The target is a bacterial protein-glutamate methylesterase.

Target sequence: MSIKPEVVVMGASAGAIEAITEILSGLRERTGAPIVIVVHMPSAKDTHLATLLQNRCSRPIIEVEDKQPLERGHVYLAPPDYHVLVEDDTSLALSSEEPVNYSRPSIDVLFESAADVFSQLILGIILTGANQDGAKGLREILDVGGKALIQEPTEAHCRAMPDAAIATCPDARVMSLREISQYLNERI

Starting minibinder sequence: SPYDDPNFTDDQKIVILNVDIMIDQGVVQTDEQLVAAAQELFAKYTYTDEQKQQVIDASRDILNQ

Folding the sequences together gives this model.
Amino acid sequence: MSIKPEVVVMGASAGAIEAITEILSGLRERTGAPIVIVVHMPSAKDTHLATLLQNRCSRPIIEVEDKQPLERGHVYLAPPDYHVLVEDDTSLALSSEEPVNYSRPSIDVLFESAADVFSQLILGIILTGANQDGAKGLREILDVGGKALIQEPTEAHCRAMPDAAIATCPDARVMSLREISQYLNERI
Amino acid sequence: SPYDDPNFTDDQKIVILNVDIMIDQGVVQTDEQLVAAAQELFAKYTYTDEQKQQVIDASRDILNQ
């Protein structure tokens, strides 16, 4: 029996903008599960990332504010300098706590909080990046019965993040960006 | 900030941002690495030589901070 996720969580670092643009530009629908994205961003800079991505995505793209409603058909981006947490099944929260190594936002923090709230009704996605953040969180998603996709490392601009995710989550599915975009169009 | 500069197109800002993230993440540490990363990204869209040089100059300012 196929169970659709109620939330998608996605993480990336170096090479993220092109990877995320490819996935989002391929989305054909506006009614599926919300997508929440962490990109490791330079500290204390307003890059206008939501604006840059909006022209390439049919869904509204929202930079997360504290107590942000979590709604189907939307894409949410973590702001620089804050962790995004899934607070409950209808809201996101921002935290300035520094529980994790050197990243804020952290991919692990998003993924772990999402797994706590949604259990098996979650899809986790790890893309290109230069460190191992997200691998532990993706493992937790799988352990609660959720689904996990990892960008094919030979396609990734920086394969360290996909490689670490594969090493930690050998049971996750490895896909190209095009395959991930197609999966989203069919399954969320 | 290049992200607030109306003389950069959105396509130029995307390349600058990609390189900015690579600098922040330690993937780009040298001018040679910066130029190589930018040239790979320029292949995805159409840029004039002047637009490419503007992106490289803005990215160099970031690297040297």

All structures and binding changes described here are computed predictions, not measurements.

## Variant 1: Asp24 to Leu

Q: How would changing the binder's Asp24 to Leu affect its interaction with the target?

A: It is predicted to weaken it greatly, so the starting design remains the template, the best design so far. Asp24, in the binder's first helix, rests against target Pro42. Leucine lies against target His40 and Met41 instead, while binder Met22 and Val27 lose touch with target His157 and Cys158. The nonpolar replacement may shift how the helix sits.

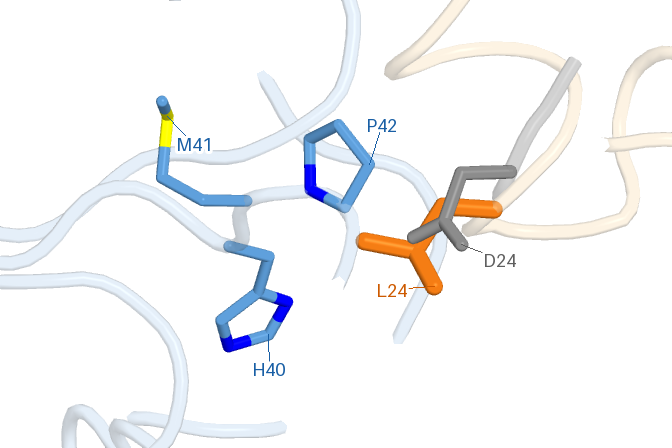
Asp24 to Leu, with the old side chain in gray, the new one in orange, and target His40, Met41 and Pro42 in blue. The close-ups each come from a single predicted structure, whose polar contacts are dashed; the description keeps to bonds found in a majority of the models.

## Variant 2: Asp24 to Ile

Q: If the Asp24 to Ile variant were built, would it beat the template at binding?

A: Probably not; it is predicted to fall far short. Isoleucine keeps the contact with target Pro42 and adds His40 and Met41, but the salt bridge from binder Asp20 to target Lys45 disappears. Both nonpolar replacements do badly despite touching more of this target loop, which suggests that position 24 suits a small, polar side chain.

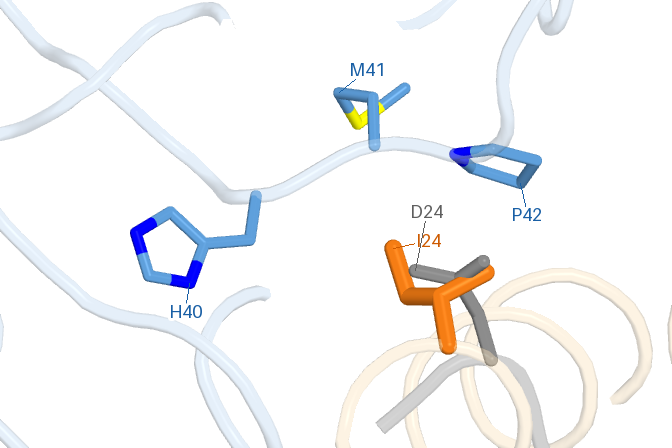
Asp24 to Ile, shown with target His40, Met41 and Pro42.

## Variant 3: Gln25 to Ser

Q: Does changing binder Gln25 to Ser compromise binding?

A: No, predicted binding roughly matches the template, which stays unchanged. Gln25, in the first helix, touches target Ser13 and hydrogen-bonds to Asn131. The shorter serine only grazes target Ala14 and Ala130, so the glutamine's contacts appear dispensable.

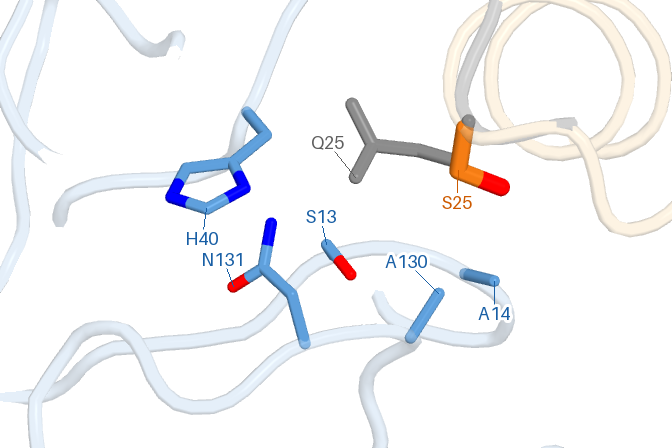
Gln25 to Ser, shown with target Ser13, Ala14, Ala130 and Asn131.

## Variant 4: Ile14 to Leu

Q: Should the Ile14 to Leu variant be considered a downgrade?

A: No, it is a predicted upgrade and becomes the template. From the first helix, Ile14 contacts target Ile17. Leucine keeps that contact and also reaches target Leu52. It branches farther from the backbone than isoleucine, which may help it fill the space between these nonpolar helix residues.

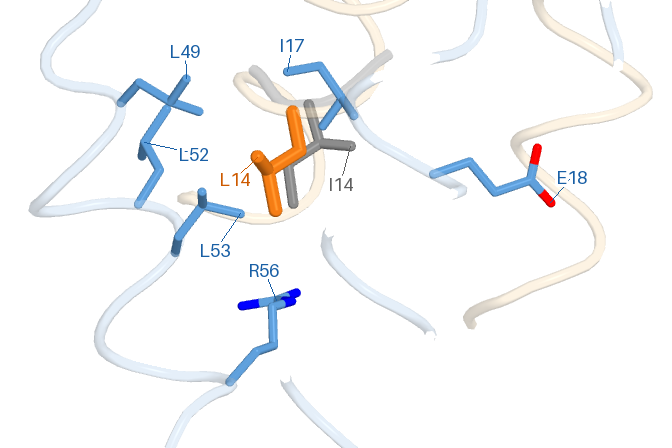
Ile14 to Leu, shown with target Ile17, Leu49, Leu52 and Leu53.

## Variant 5: Leu14 to Ile and Ile21 to His

Q: Would you keep or drop a variant combining Leu14 to Ile with Ile21 to His?

A: Drop it; predicted binding suffers badly. In the first helix, position 14 now touches target Leu52 but not Ile17. Ile21 lay against target Ile17, whereas histidine also meets Ser13 and Met41 and hydrogen-bonds to the His40 backbone. Meanwhile, binder Leu17 loses target Met41, and binder Gln25 loses target Ser13 and Asn131. Undoing Leu14 probably costs something, and a polar ring may suit this largely nonpolar patch poorly, but the histidine's effect is not isolated.

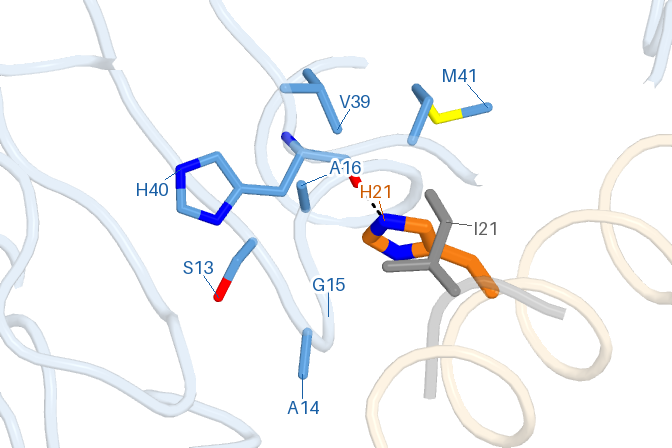
Ile21 to His, shown with target residues including Ser13, His40 and Met41.

## Variant 6: Met22 to Asn

Q: How would changing binder Met22 to Asn alter the interaction?

A: It would be expected to weaken it, so Met22 stays. This first-helix methionine leans on target His157. Asparagine hydrogen-bonds to that residue instead, and binder Asp20 loses its hold on target Pro42 and Lys45. The new bond apparently does not make up for the lost packing and salt bridge.

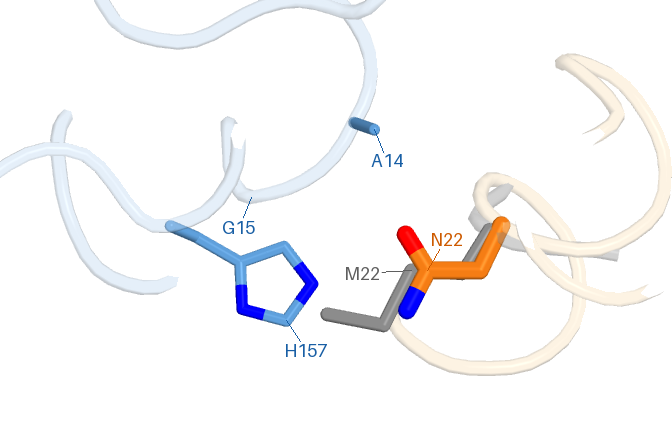
Met22 to Asn, shown with target Ala14, Gly15 and His157.

## Variant 7: Tyr3 to His

Q: Assuming the Tyr3 to His variant were built, would it outdo the template?

A: Probably not; its computed binding falls short. Either ring at this binder loop position sits against target Thr47, though with histidine, binder Gln25 no longer touches target Ala14. The larger tyrosine may cover the surface better, but the contacts offer no clear explanation.

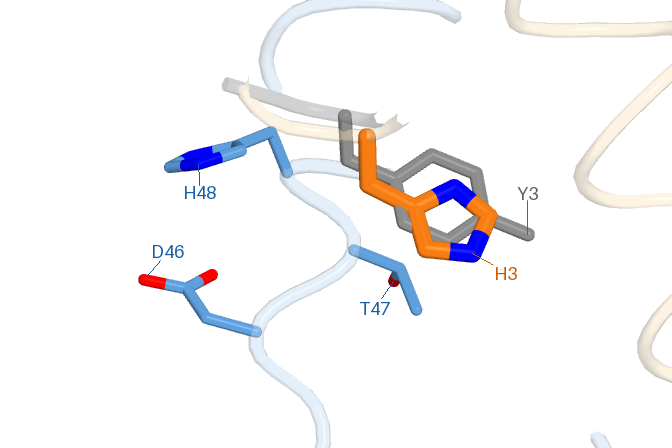
Tyr3 to His, shown with target Asp46, Thr47 and His48.

## Variant 8: Asp4 to Glu

Q: Is binding compromised by changing binder Asp4 to Glu?

A: No, it is modelled as about equal, and the template keeps Asp4. Both acids hydrogen-bond from the binder's opening loop to target His48. The longer glutamate also presses against that histidine but comes near the negative charge of target Asp46, so gain and penalty may cancel.

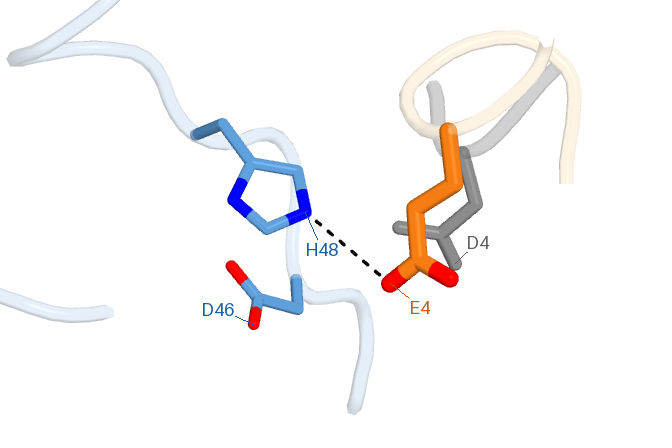
Asp4 to Glu, shown with target Asp46 and His48.

## Variant 9: Asp20 to Trp

Q: Does the Asp20 to Trp variant count as a downgrade from the template?

A: Yes, it is a predicted downgrade. Asp20, in the first helix, lies against target Pro42 and forms a salt bridge with Lys45. Tryptophan touches target Pro42, Ala44 and Thr47 but cannot pair with the lysine's charge, and the added bulk seems a poor substitute.

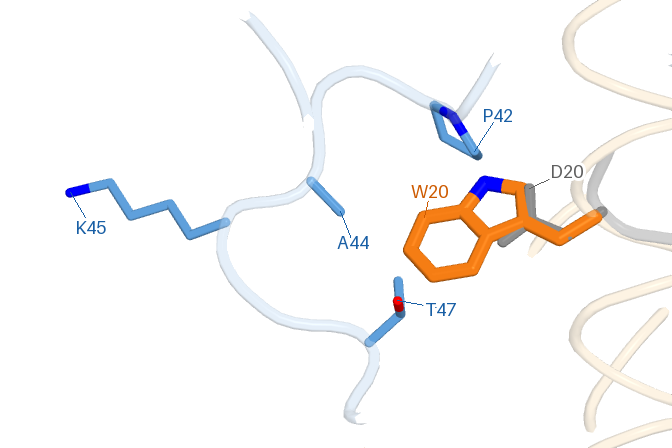
Asp20 to Trp, shown with target Pro42, Ala44, Lys45 and Thr47.

## Variant 10: Tyr3 to Gln and Lys13 to Phe

Q: Is a variant with Tyr3 to Gln and Lys13 to Phe one to keep or drop?

A: Drop it; computed binding falls sharply. Loop position 3 still meets target Thr47, and first-helix position 13 still meets target Leu52, but binder Asp4 loses its hydrogen bond to target His48. Variant 7 suggests that removing the tyrosine contributes, although the blame cannot be divided between these edits.

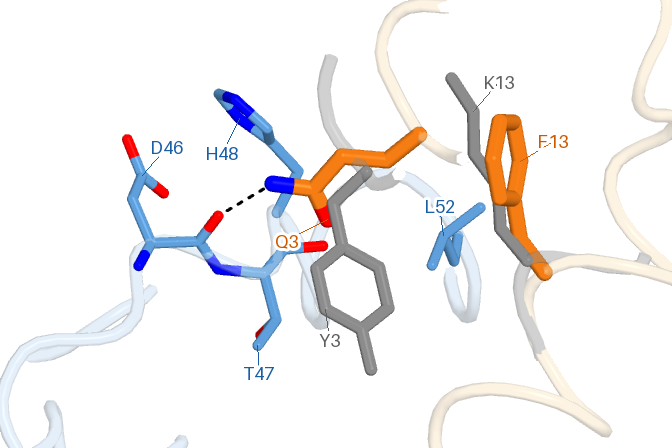
Tyr3 to Gln and Lys13 to Phe, shown with target Asp46, Thr47, His48 and Leu52.

## Variant 11: Asp20 to Tyr

Q: What would changing binder Asp20 to Tyr do to the interaction?

A: It is predicted to weaken it, so Asp20 stays. Tyrosine contacts target Pro42 and Ala44, giving up the aspartate's salt bridge to Lys45. Both aromatic replacements share that loss, which points to the value of a negative charge here.

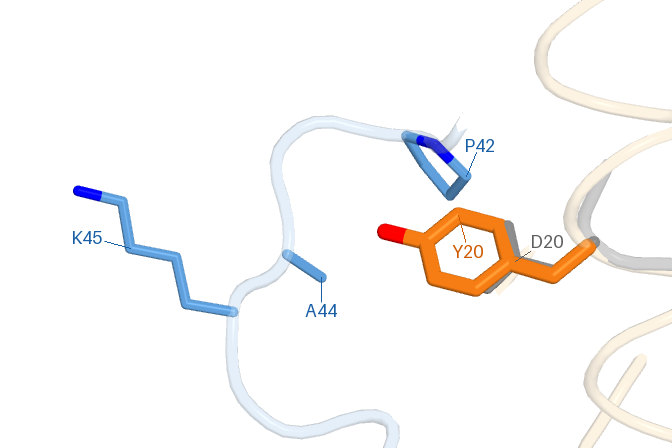
Asp20 to Tyr, shown with target Pro42, Ala44 and Lys45.

## Variant 12: Tyr45 to Arg

Q: Would the Tyr45 to Arg variant, once built, bind better than the template?

A: Most likely, yes, according to the prediction, and Arg45 joins Leu14 in the template. Tyr45, in a binder loop, rests on target Arg56 and hydrogen-bonds to it. Arginine instead forms a salt bridge with target Glu18. Pairing with that acid appears to be worth more than the contacts surrendered.

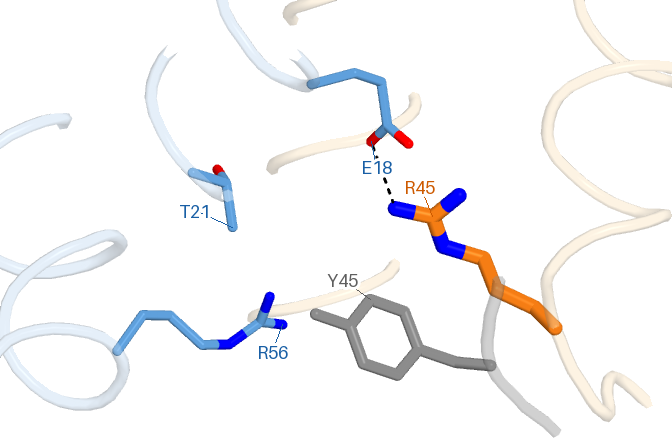
Tyr45 to Arg, shown with target Glu18, Thr21 and Arg56.

## Variant 13: Ala37 to Leu

Q: Does changing binder Ala37 to Leu harm binding?

A: No, the prediction is about even, and the template keeps Ala37. This second-helix alanine has no consistent target contact, and leucine only brushes target His157. Binder Met22 gains contacts with target Ala14 and Cys158, without evident benefit.

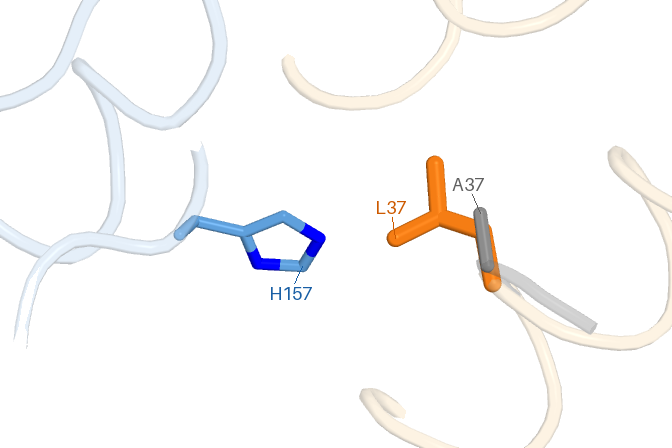
Ala37 to Leu, shown with target His157.

## Variant 14: Phe8 to Leu and Asn18 to Glu

Q: Should a variant with Phe8 to Leu and Asn18 to Glu be seen as a step down?

A: No, it is a predicted step up, and both edits enter the template. Loop position 8 makes no lasting target contact with either side chain. In the first helix, Asn18 touched target Ile17. Glutamate lies against target Gly15 and Ile17 and hydrogen-bonds to the target backbone from Gly15 through Glu18.

A target helix begins here, and the exposed amide groups at the start of a helix welcome a negative charge. That may outweigh repulsion from the target's own Glu18 nearby. The glutamate offers a plausible explanation, but neither edit is tested alone.

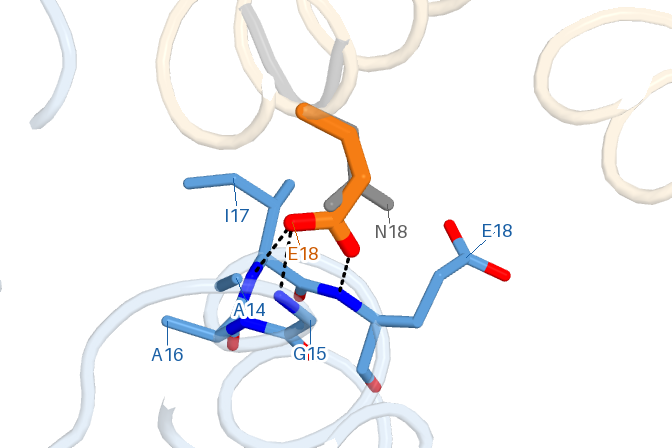
Binder Asn18 to Glu, shown with target Ala14, Gly15, Ala16, Ile17 and Glu18.

## Variant 15: Thr30 to Asn and Asp57 to Glu

Q: Would you keep or drop a variant with Thr30 to Asn and Asp57 to Glu?

A: Either way; predicted binding hardly shifts, and the template stands. Binder position 30 is in a loop and position 57 is in the third helix. Neither engages the target steadily before or after, which fits the outcome.

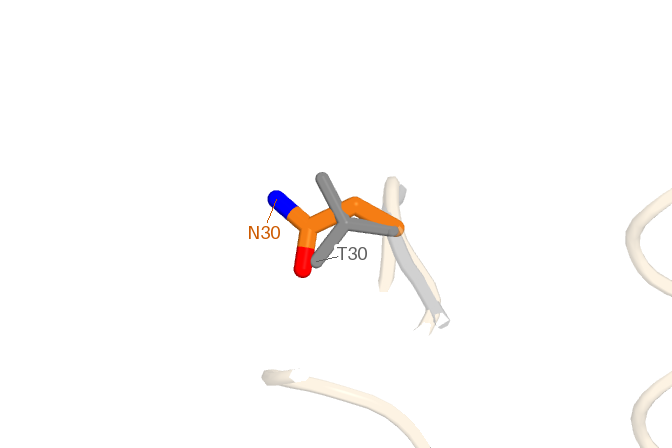
Thr30 to Asn, with no target residue close enough to be drawn.

## The best design

Variant 14 is the overall best, carrying Phe8 to Leu, Ile14 to Leu, Asn18 to Glu and Tyr45 to Arg. It is predicted to bind far better than the start, and its interface is modelled with confidence.

Final sequence: SPYDDPNLTDDQKLVILEVDIMIDQGVVQTDEQLVAAAQELFAKRTYTDEQKQQVIDASRDILNQ

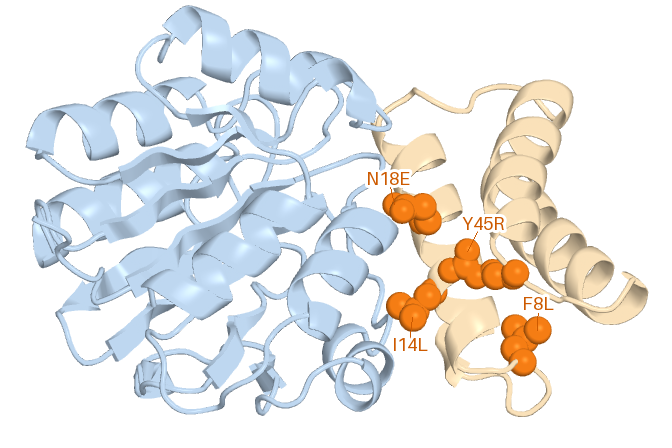
The final complex, with the target in pale blue, the binder in pale orange, and side chains that differ from the start as orange spheres.

## What this target wants

The predictions favor a first helix that lays nonpolar side chains against the target. Binder Leu14, Leu17 and Ile21 gather around target Ile17, with leucine preferred over isoleucine at 14, and binder Met22 rests on target His157. In the opening loop, tyrosine is favored at position 3, against target Thr47.

Around this core, they favor well-placed charges: binder Asp20 opposite target Lys45, binder Arg45 opposite target Glu18, and probably a glutamate at binder position 18 to cap the target helix.

The edits to avoid, by these predictions, are leucine or isoleucine in place of Asp24, aromatic rings at 20, asparagine at 22 and histidine at 3. His21, Gln3 and Phe13 are suspect too, though each appears only in a paired edit. An extra contact does not by itself improve predicted binding, particularly when an existing salt bridge is lost along the way.